# Nanobody mutations at the interface with a DUF2249 protein

The target is a DUF2249 domain-containing protein from an unclassified Mesorhizobium.

Target sequence: MGGKSPANFNEEQQDEPYDVRRLHAARKQSAIMSMFDGLEPGQTFSVILDFDPGRLMRQCEASFAGDLVWVCLEIGPPEWLIEIGKRETAR

Starting nanobody, numbered sequentially along the chain: QLQLVESGGGLVQAGGSLRLSCTASGSTYYMGWFRQGPGKEREFVAVIRVDGGTTYYVDSVKGRFTISRDNAKNTLYLQMNSLKSEDTAVYYCAAIPDDDSTSYDYWGKGTRVTVSS

This is the structural model for those sequences.
């Protein structure tokens, strides 16, 4: 089970948002991108951010050729709560 | 056009309880509660996903407020216990209709909660 855990993916397993506020500033965006890159289409996760997510959204768009799931559940400042994921291609 | 109608607001003593309801005219992906206190900006309170699996609360209400939904009735609830004067606000229901939406597209008119000492 390398550095990925299927138990952290989508609605059956996703009860708590991933809170990056405790990470060093330089690592927050890369931590989220690592989780995003590991998703299969149809999977999502939620995150709590303490920074403007605009650049992160652009990076997710650039790294996945299909349609993004990007749902803003809380708009900051001081915190953002966002559901992020990869949409199934057969929509 | 999705419509949201809140109810259950009122005057309550500190330490008391109140339950808010919000009925939606159709199904939704996420529903949430927001509030705006006197002289303050609107703030997030709580959100719940259509499957009930994802919930999140602002820290100031954790352990006191419980969000829930009844999808058969398209109704969202907020159980508010141990109310404090700082909970005084107009409470708004909001909805994200599907996962193609980027945020809350639909809002209720609000219901007023006043917590007296």
């Amino acid at each position: 089970m390398g550095g990925k855990s299927p138990a952290n993916f989508n609605e059956e397993q996703q009860d708590e948002p991933y809170d990056v506020r405790r990470l060093h500033a330089a690592r927050k965006q890369s931590a989220i991108m690592s989780m995003f890159d590991g998703l299969e289409p149809g999977q999502t996760f939620s995150v709590i951010l303490d920074f403007d997510p605009g650049r992160l959204m652009r990076q997710c768009e650039a790294s996945f050729a299909g349609d993004l799931v990007w749902v803003c559940l809380e708009i900051g400042p001081p915190e953002w709560l966002i559901e992020i994921g990869k949409r199934e291609t057969a929509r | 056009q999705l419509q949201l109608v809140e109810s259950g607001g009122g005057l309550v003593q500190a330490g008391g309880s109140l339950r808010l309801s919000c009925t939606a005219s159709g199904s939704t992906y996420y529903m949430g509660w927001f509030r705006q206190g006197p002289g303050k900006e609107r703030e997030f309170v709580a959100v719940i996903r259509v499957d009930g699996g994802t919930t999140y609360y602002v820290d100031s209400v954790k352990g006191r407020f419980t969000i829930s939904r009844d999808n058969a009735k398209n109704t969202l609830y907020l159980q508010m216990n141990s109310l404090k004067s700082e909970d005084t606000a107009v409470y708004y229901c909001a909805a994200i209709p599907d996962d193609d939406s980027t945020s809350y597209d639909y809002w209720g008119k609000g219901t007023r909660v006043t917590v007296s000492s």

All structures and effects described here are predicted, and none rests on measurement.

## Trial 1: R49T

Binder R49, which forms a salt bridge with target E83, becomes threonine. The mutation is predicted to destabilize the complex greatly, and the parent sequence is kept. The variant cannot be placed reliably on the target, probably because a short, neutral side chain cannot replace the charge pair.

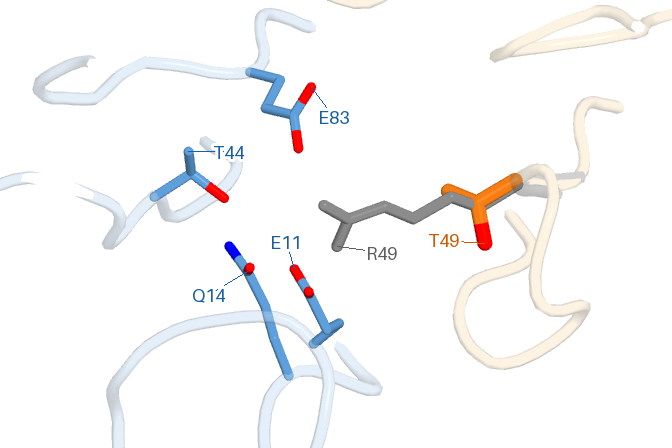
R49T overlaid on the parent pose near target E11, Q14, T44 and E83, with the old side chain gray, the new one orange and target residues blue. Dashes in these pictures mark polar contacts in a single prediction; a bond that most other predictions lack is treated as absent in the text.

## Trial 2: S103I

Isoleucine replaces binder S103, which hydrogen-bonds to the backbone of target C72. Predicted affinity is far lower, so serine stays. No dependable binding mode emerges. Isoleucine lacks the hydroxyl, and its branching close to the backbone may fit poorly against the target strand.

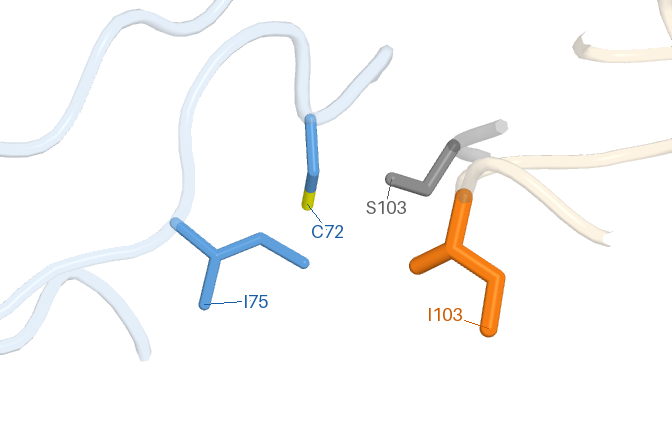
S103I beside target C72 and I75.

## Trial 3: R49N, D99E and Y104F

In the parent sequence, R49 pairs with target E83, and D99 makes a salt bridge and a backbone hydrogen bond with target R87. Binder Y104 lies against target L73 and hydrogen-bonds to its backbone. The triple mutant is expected to be a much weaker binder and is dropped. Its placement is uncertain. Losing R49 could suffice, as in trial 1, although the other mutations may contribute.

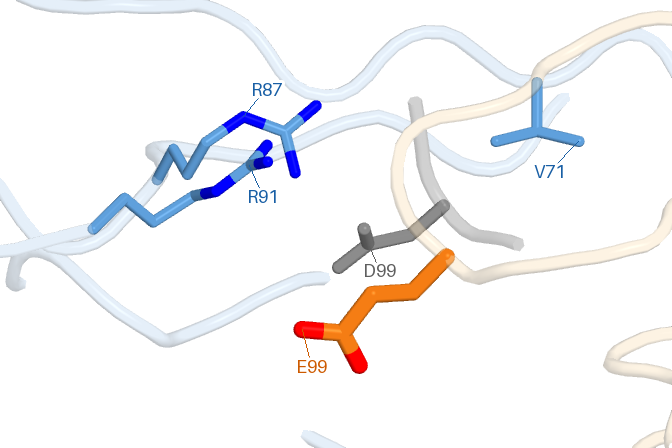
D99E overlaid on the parent pose, with target V71, R87 and R91.

## Trial 4: Y30I, R49V and T102L

Binder Y30 rests on target L73 and E83, R49 pairs with that same glutamate, and T102 shares a main-chain hydrogen bond with target C72. Replacing all three is predicted to impair binding severely, leaving the parent sequence unchanged. The model settles on no clear pose. Aliphatic residues at 30 and 49 would plausibly leave target E83 short of polar partners.

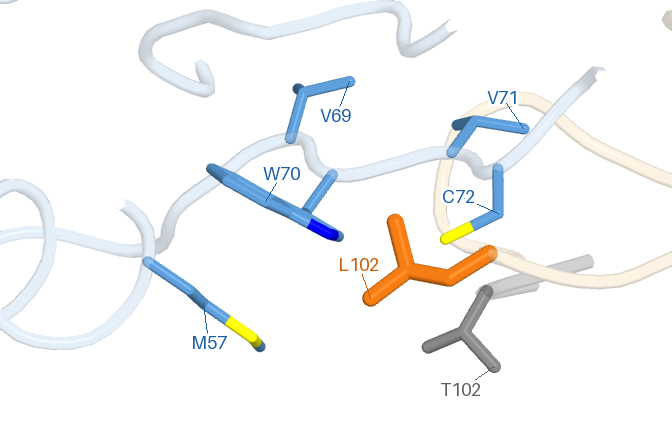
T102L overlaid on the parent pose, with target M57, V69, W70, V71 and C72.

## Trial 5: G52S and T102R

Binder G52 has no persistent target contact, while T102 bonds through its backbone to target C72. Together, the mutations are predicted to stabilize the complex, and both enter the parent sequence. R102 keeps the backbone bond, lies against target M57 and W70, and forms a salt bridge with target E61. S52 gains no lasting contact. The long arginine side chain is thus the likelier contributor, though neither mutation is tested alone.

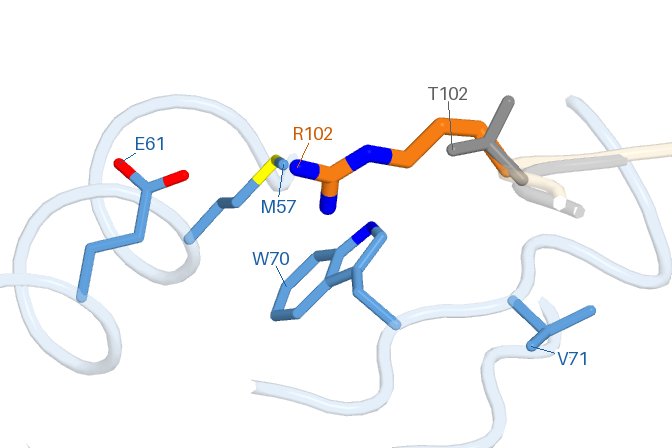
T102R among target M57, E61, W70 and V71.

## Trial 6: Y56F

Binder Y56, which touches target P17 and L81 in the current parent, loses its hydroxyl. Predicted affinity is higher, and F56 is carried forward. The ring retains both neighbours and adds target D15, S46 and L73. Without a hydroxyl to accommodate, it may settle more fully onto this partly hydrophobic surface.

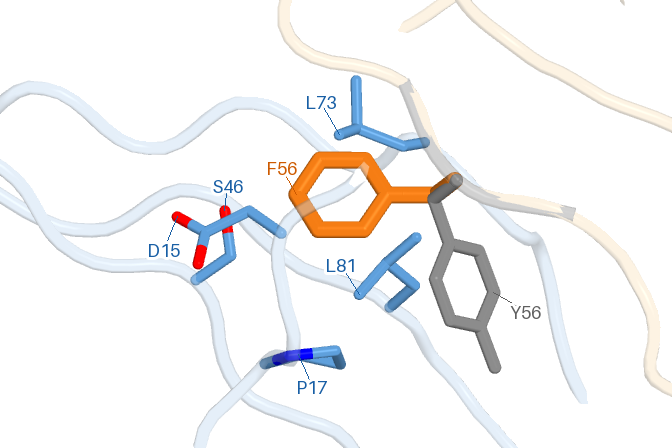
Y56F with the previous binder overlaid on the new pose, near target D15, P17, S46, L73 and L81.

## Trial 7: S103F

Phenylalanine takes the place of binder S103, the hydrogen-bond partner of the target C72 backbone. This variant is expected to be a weaker binder and is not retained. The ring contacts target C72 and I75, but this packing apparently does not repay the lost hydrogen bond.

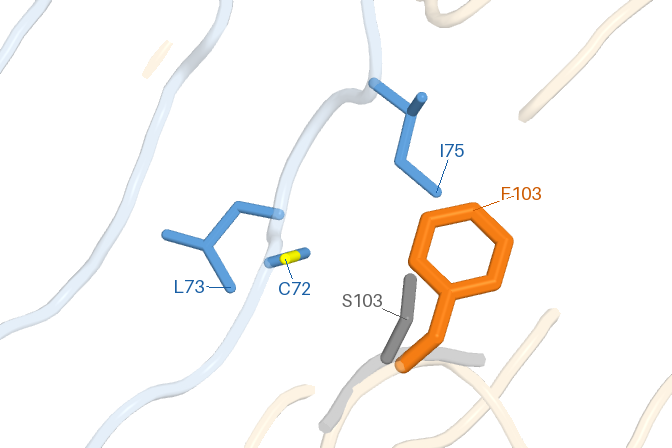
S103F beside target C72, L73 and I75.

## Trial 8: I96V

Binder I96, which sits against V71 on a target strand, is shortened by one carbon. The change is predicted to impair binding sharply, so isoleucine remains. No reliable pose is available to explain so large an effect, but the contact with V71 may depend on the full length of isoleucine.

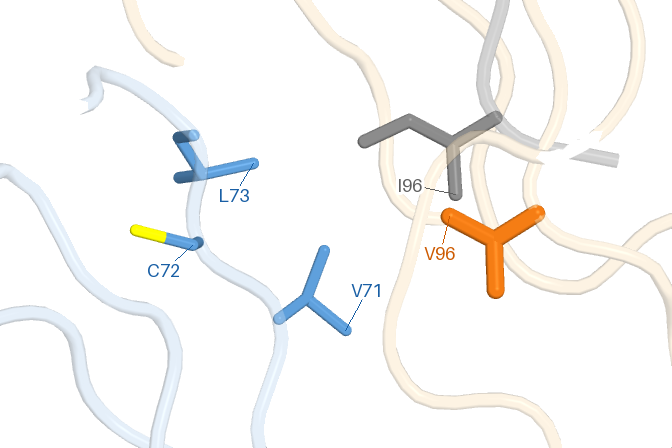
I96V near target V71, C72 and L73.

## Trial 9: V47M, R49H and R102L

Binder V47 touches target L73, and R49 pairs with target E83. Binder R102 lies along target M57 and W70 while bonding to the C72 backbone. With all three mutated, predicted affinity is much lower, and the parent sequence stands. The new contacts are unresolved. Histidine is shorter than arginine and mostly neutral, so loss of the E83 salt bridge is again one plausible cause.

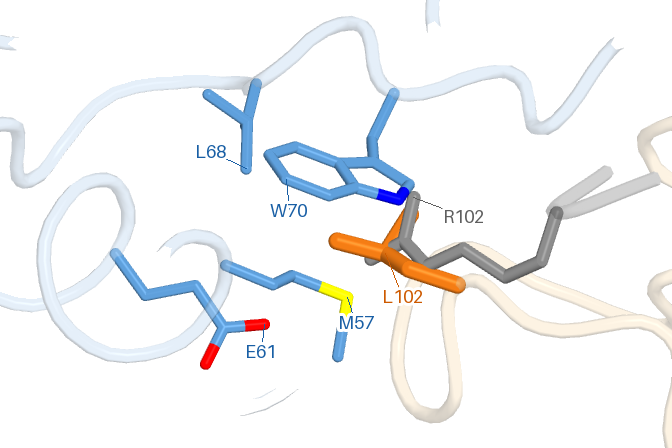
R102L with target M57, E61, L68 and W70.

## Trial 10: D99E and S103F

Binder D99 engages R87 in a target loop, and S103 bonds to the target C72 backbone. The pair of mutations is predicted to destabilize the complex greatly and is discarded. F103 again meets target C72 and I75, while E99 keeps the salt bridge and backbone hydrogen bond and also leans against R87. Since S103F alone costs less, the longer acid probably adds a penalty, which the contacts do not explain.

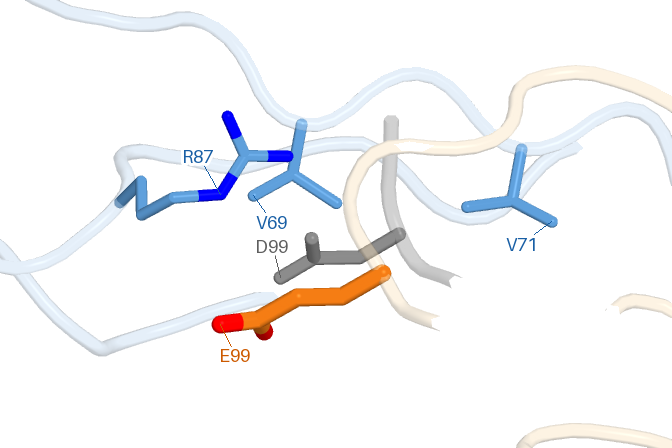
D99E near target V69, V71 and R87.

## Trial 11: G53Y, F56Y and I96W

Binder G53 shares a backbone hydrogen bond with target Q13, F56 covers the patch around target P17 and L81, and I96 meets target V71. A far weaker binder is expected from these mutations, and none is kept. The binding geometry is undefined. Tryptophan may be too bulky beside V71, or tyrosine may disfavor a backbone shape that glycine allows.

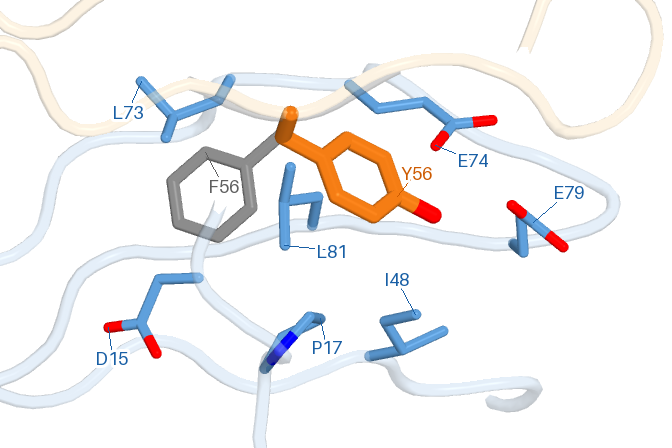
F56Y overlaid on the parent pose, with target D15, P17, I48, L73, E74, E79 and L81.

## Trial 12: D51M, S52F and S101V

These binder positions are peripheral: D51 has no regular target partner, S52 grazes target Q13, and S101 only brushes target W70 and V71. The substitutions are predicted to impair binding heavily and are set aside. No trustworthy pose results, and the old contacts offer little explanation. Three hydrophobic replacements might disturb the binder's loops.

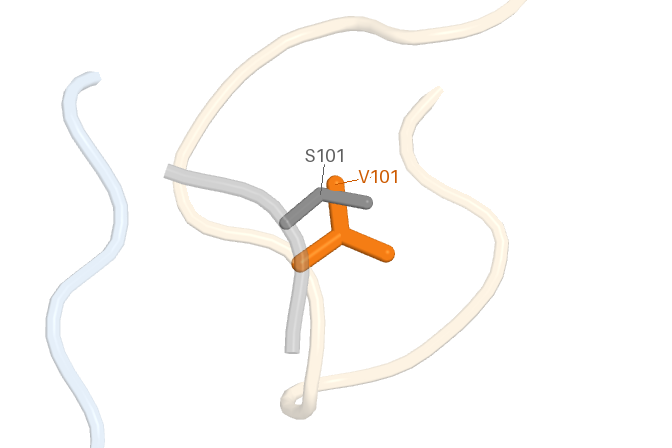
S101V, with no target residue near enough to be drawn.

## Trial 13: T55H and Y104L

Binder T55 pairs its backbone with that of target Q13, while Y104 both contacts target L73 and bonds to its backbone. Predicted affinity is far lower for the double mutant, so the parent sequence is retained. The complex is too uncertain to interpret. Leucine lacks the ring and hydroxyl of tyrosine, a likely cost that cannot be separated from that of T55H.

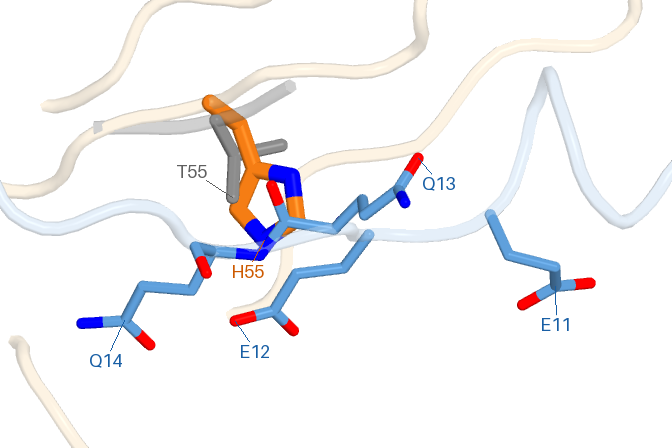
T55H overlaid on the parent pose, beside target E11, E12, Q13 and Q14.

## Trial 14: Y30R, I48T and Y104S

Binder Y30 and Y104 both lie against target L73, and Y30 also touches and hydrogen-bonds to target E83. Binder I48 makes no consistent target contact. This combination is predicted to destabilize the complex severely and is not adopted. The nanobody finds no well-defined position, perhaps because two aromatic rings are withdrawn from L73 at once.

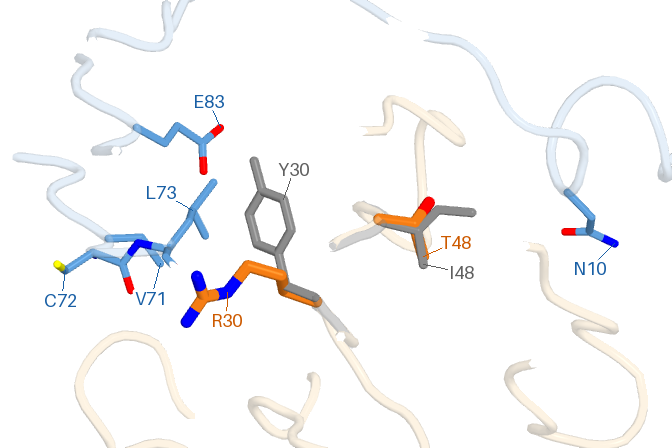
Y30R and I48T overlaid on the parent pose, with target N10, V71, C72, L73 and E83.

## Trial 15: D51S, F56Y and S103Y

Binder D51 lacks a stable target contact, F56 touches target D15, P17, S46, L73 and L81, and S103 bonds to the target C72 backbone. The variant is expected to be a stronger binder and becomes the parent sequence.

The nanobody shifts on the target. Y56 now rests against target I48, E79 and L81 and hydrogen-bonds to E79, Y103 contacts target C72 and I75, and S51 remains without a steady partner. Earlier trials favored phenylalanine over tyrosine at 56 and serine over phenylalanine at 103, so the altered pose may change what these positions prefer. No single mutation can be credited.

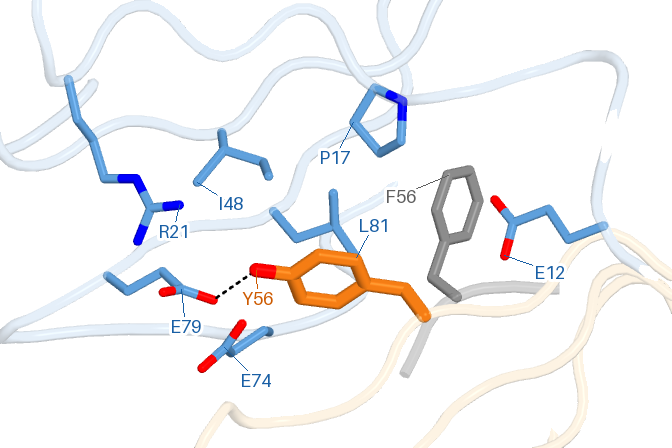
F56Y among target E12, P17, R21, I48, E74, E79 and L81.

## Trial 16: Y103H and Y104N

Smaller polar residues replace binder Y103, which lies on target C72 and I75, and Y104, the partner of target L73. Predicted affinity is much lower, and both tyrosines stay. No credible arrangement of the complex is obtained. Histidine and asparagine probably cover this hydrophobic stretch of the target less well.

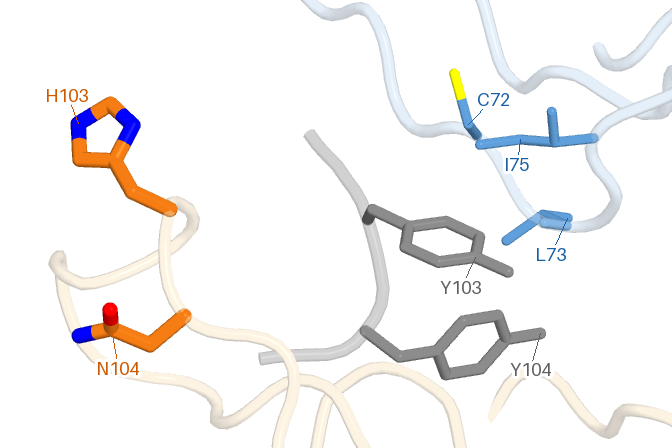
Y103H and Y104N overlaid on the parent pose, with target C72, L73 and I75.

## Trial 17: T54Y, D100S and R102V

Binder T54 touches target D15, D100 forms a salt bridge with target R87, and R102 contacts target M57 and the C72 backbone. The mutations are predicted to impair binding greatly and are rejected. In a shifted pose, Y54 and S100 hold no lasting contacts, and V102 only skims target W70. Losses at all three sites may contribute.

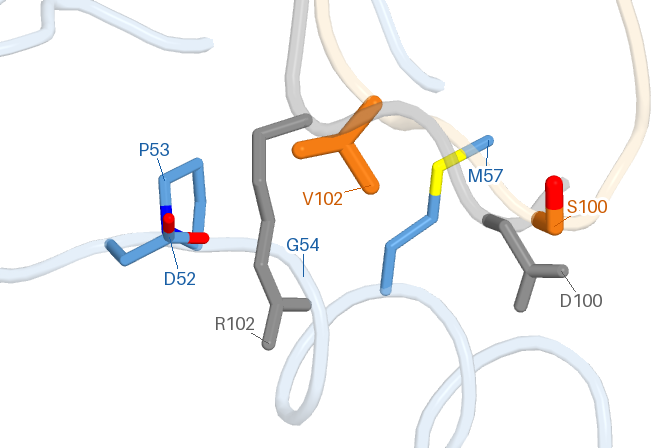
R102V and D100S with the previous binder overlaid on the new pose, near target D52, P53, G54 and M57.

## The design carrying D51S, G52S, T102R and S103Y

The variant from trial 15 ranks highest, with a predicted affinity far above that of the starting nanobody and a confidently modelled interface. Position 56 is tyrosine, as at the start.

Final sequence: QLQLVESGGGLVQAGGSLRLSCTASGSTYYMGWFRQGPGKEREFVAVIRVSSGTTYYVDSVKGRFTISRDNAKNTLYLQMNSLKSEDTAVYYCAAIPDDDSRYYDYWGKGTRVTVSS

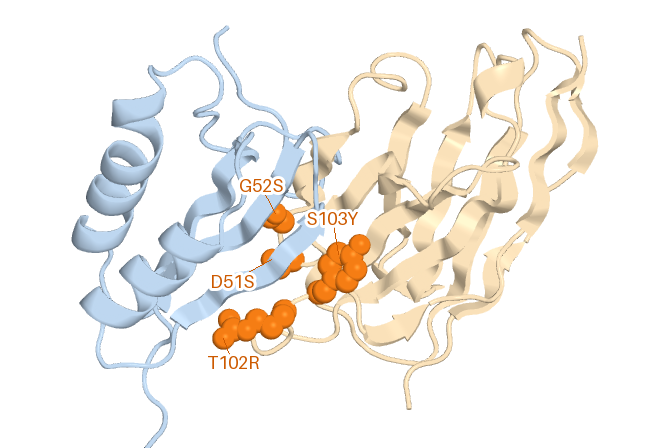
The final complex, with the target pale blue, the binder pale orange and side chains that differ from the start as orange spheres.

The predictions favor a binder that covers the target strand from V71 to E74 with hydrophobic and aromatic side chains. Binder I96 meets V71, Y30 and Y104 meet L73, and F44 meets E74. Complementary polar residues surround this core: binder R49, supported by Y29 and Y30, engages target E83, and aspartates at 99 and 100 pair with target R87.

At binder position 102, the favored designs carry arginine, which reaches the helical target residue M57 and preserves the backbone bond to C72. Its salt bridge to target E61 does not persist in later models. Position 56 suits an aromatic ring against target L81, with the value of a hydroxyl apparently depending on the pose. Position 103 takes serine, or tyrosine when accompanied by S51 and Y56.

Single mutations argue most clearly against threonine at 49, valine at 96, and isoleucine or phenylalanine at 103. Combined mutations argue, less directly, against lengthening D99, replacing Y30, R102 or Y104, and making the peripheral positions 51, 52 and 101 hydrophobic together.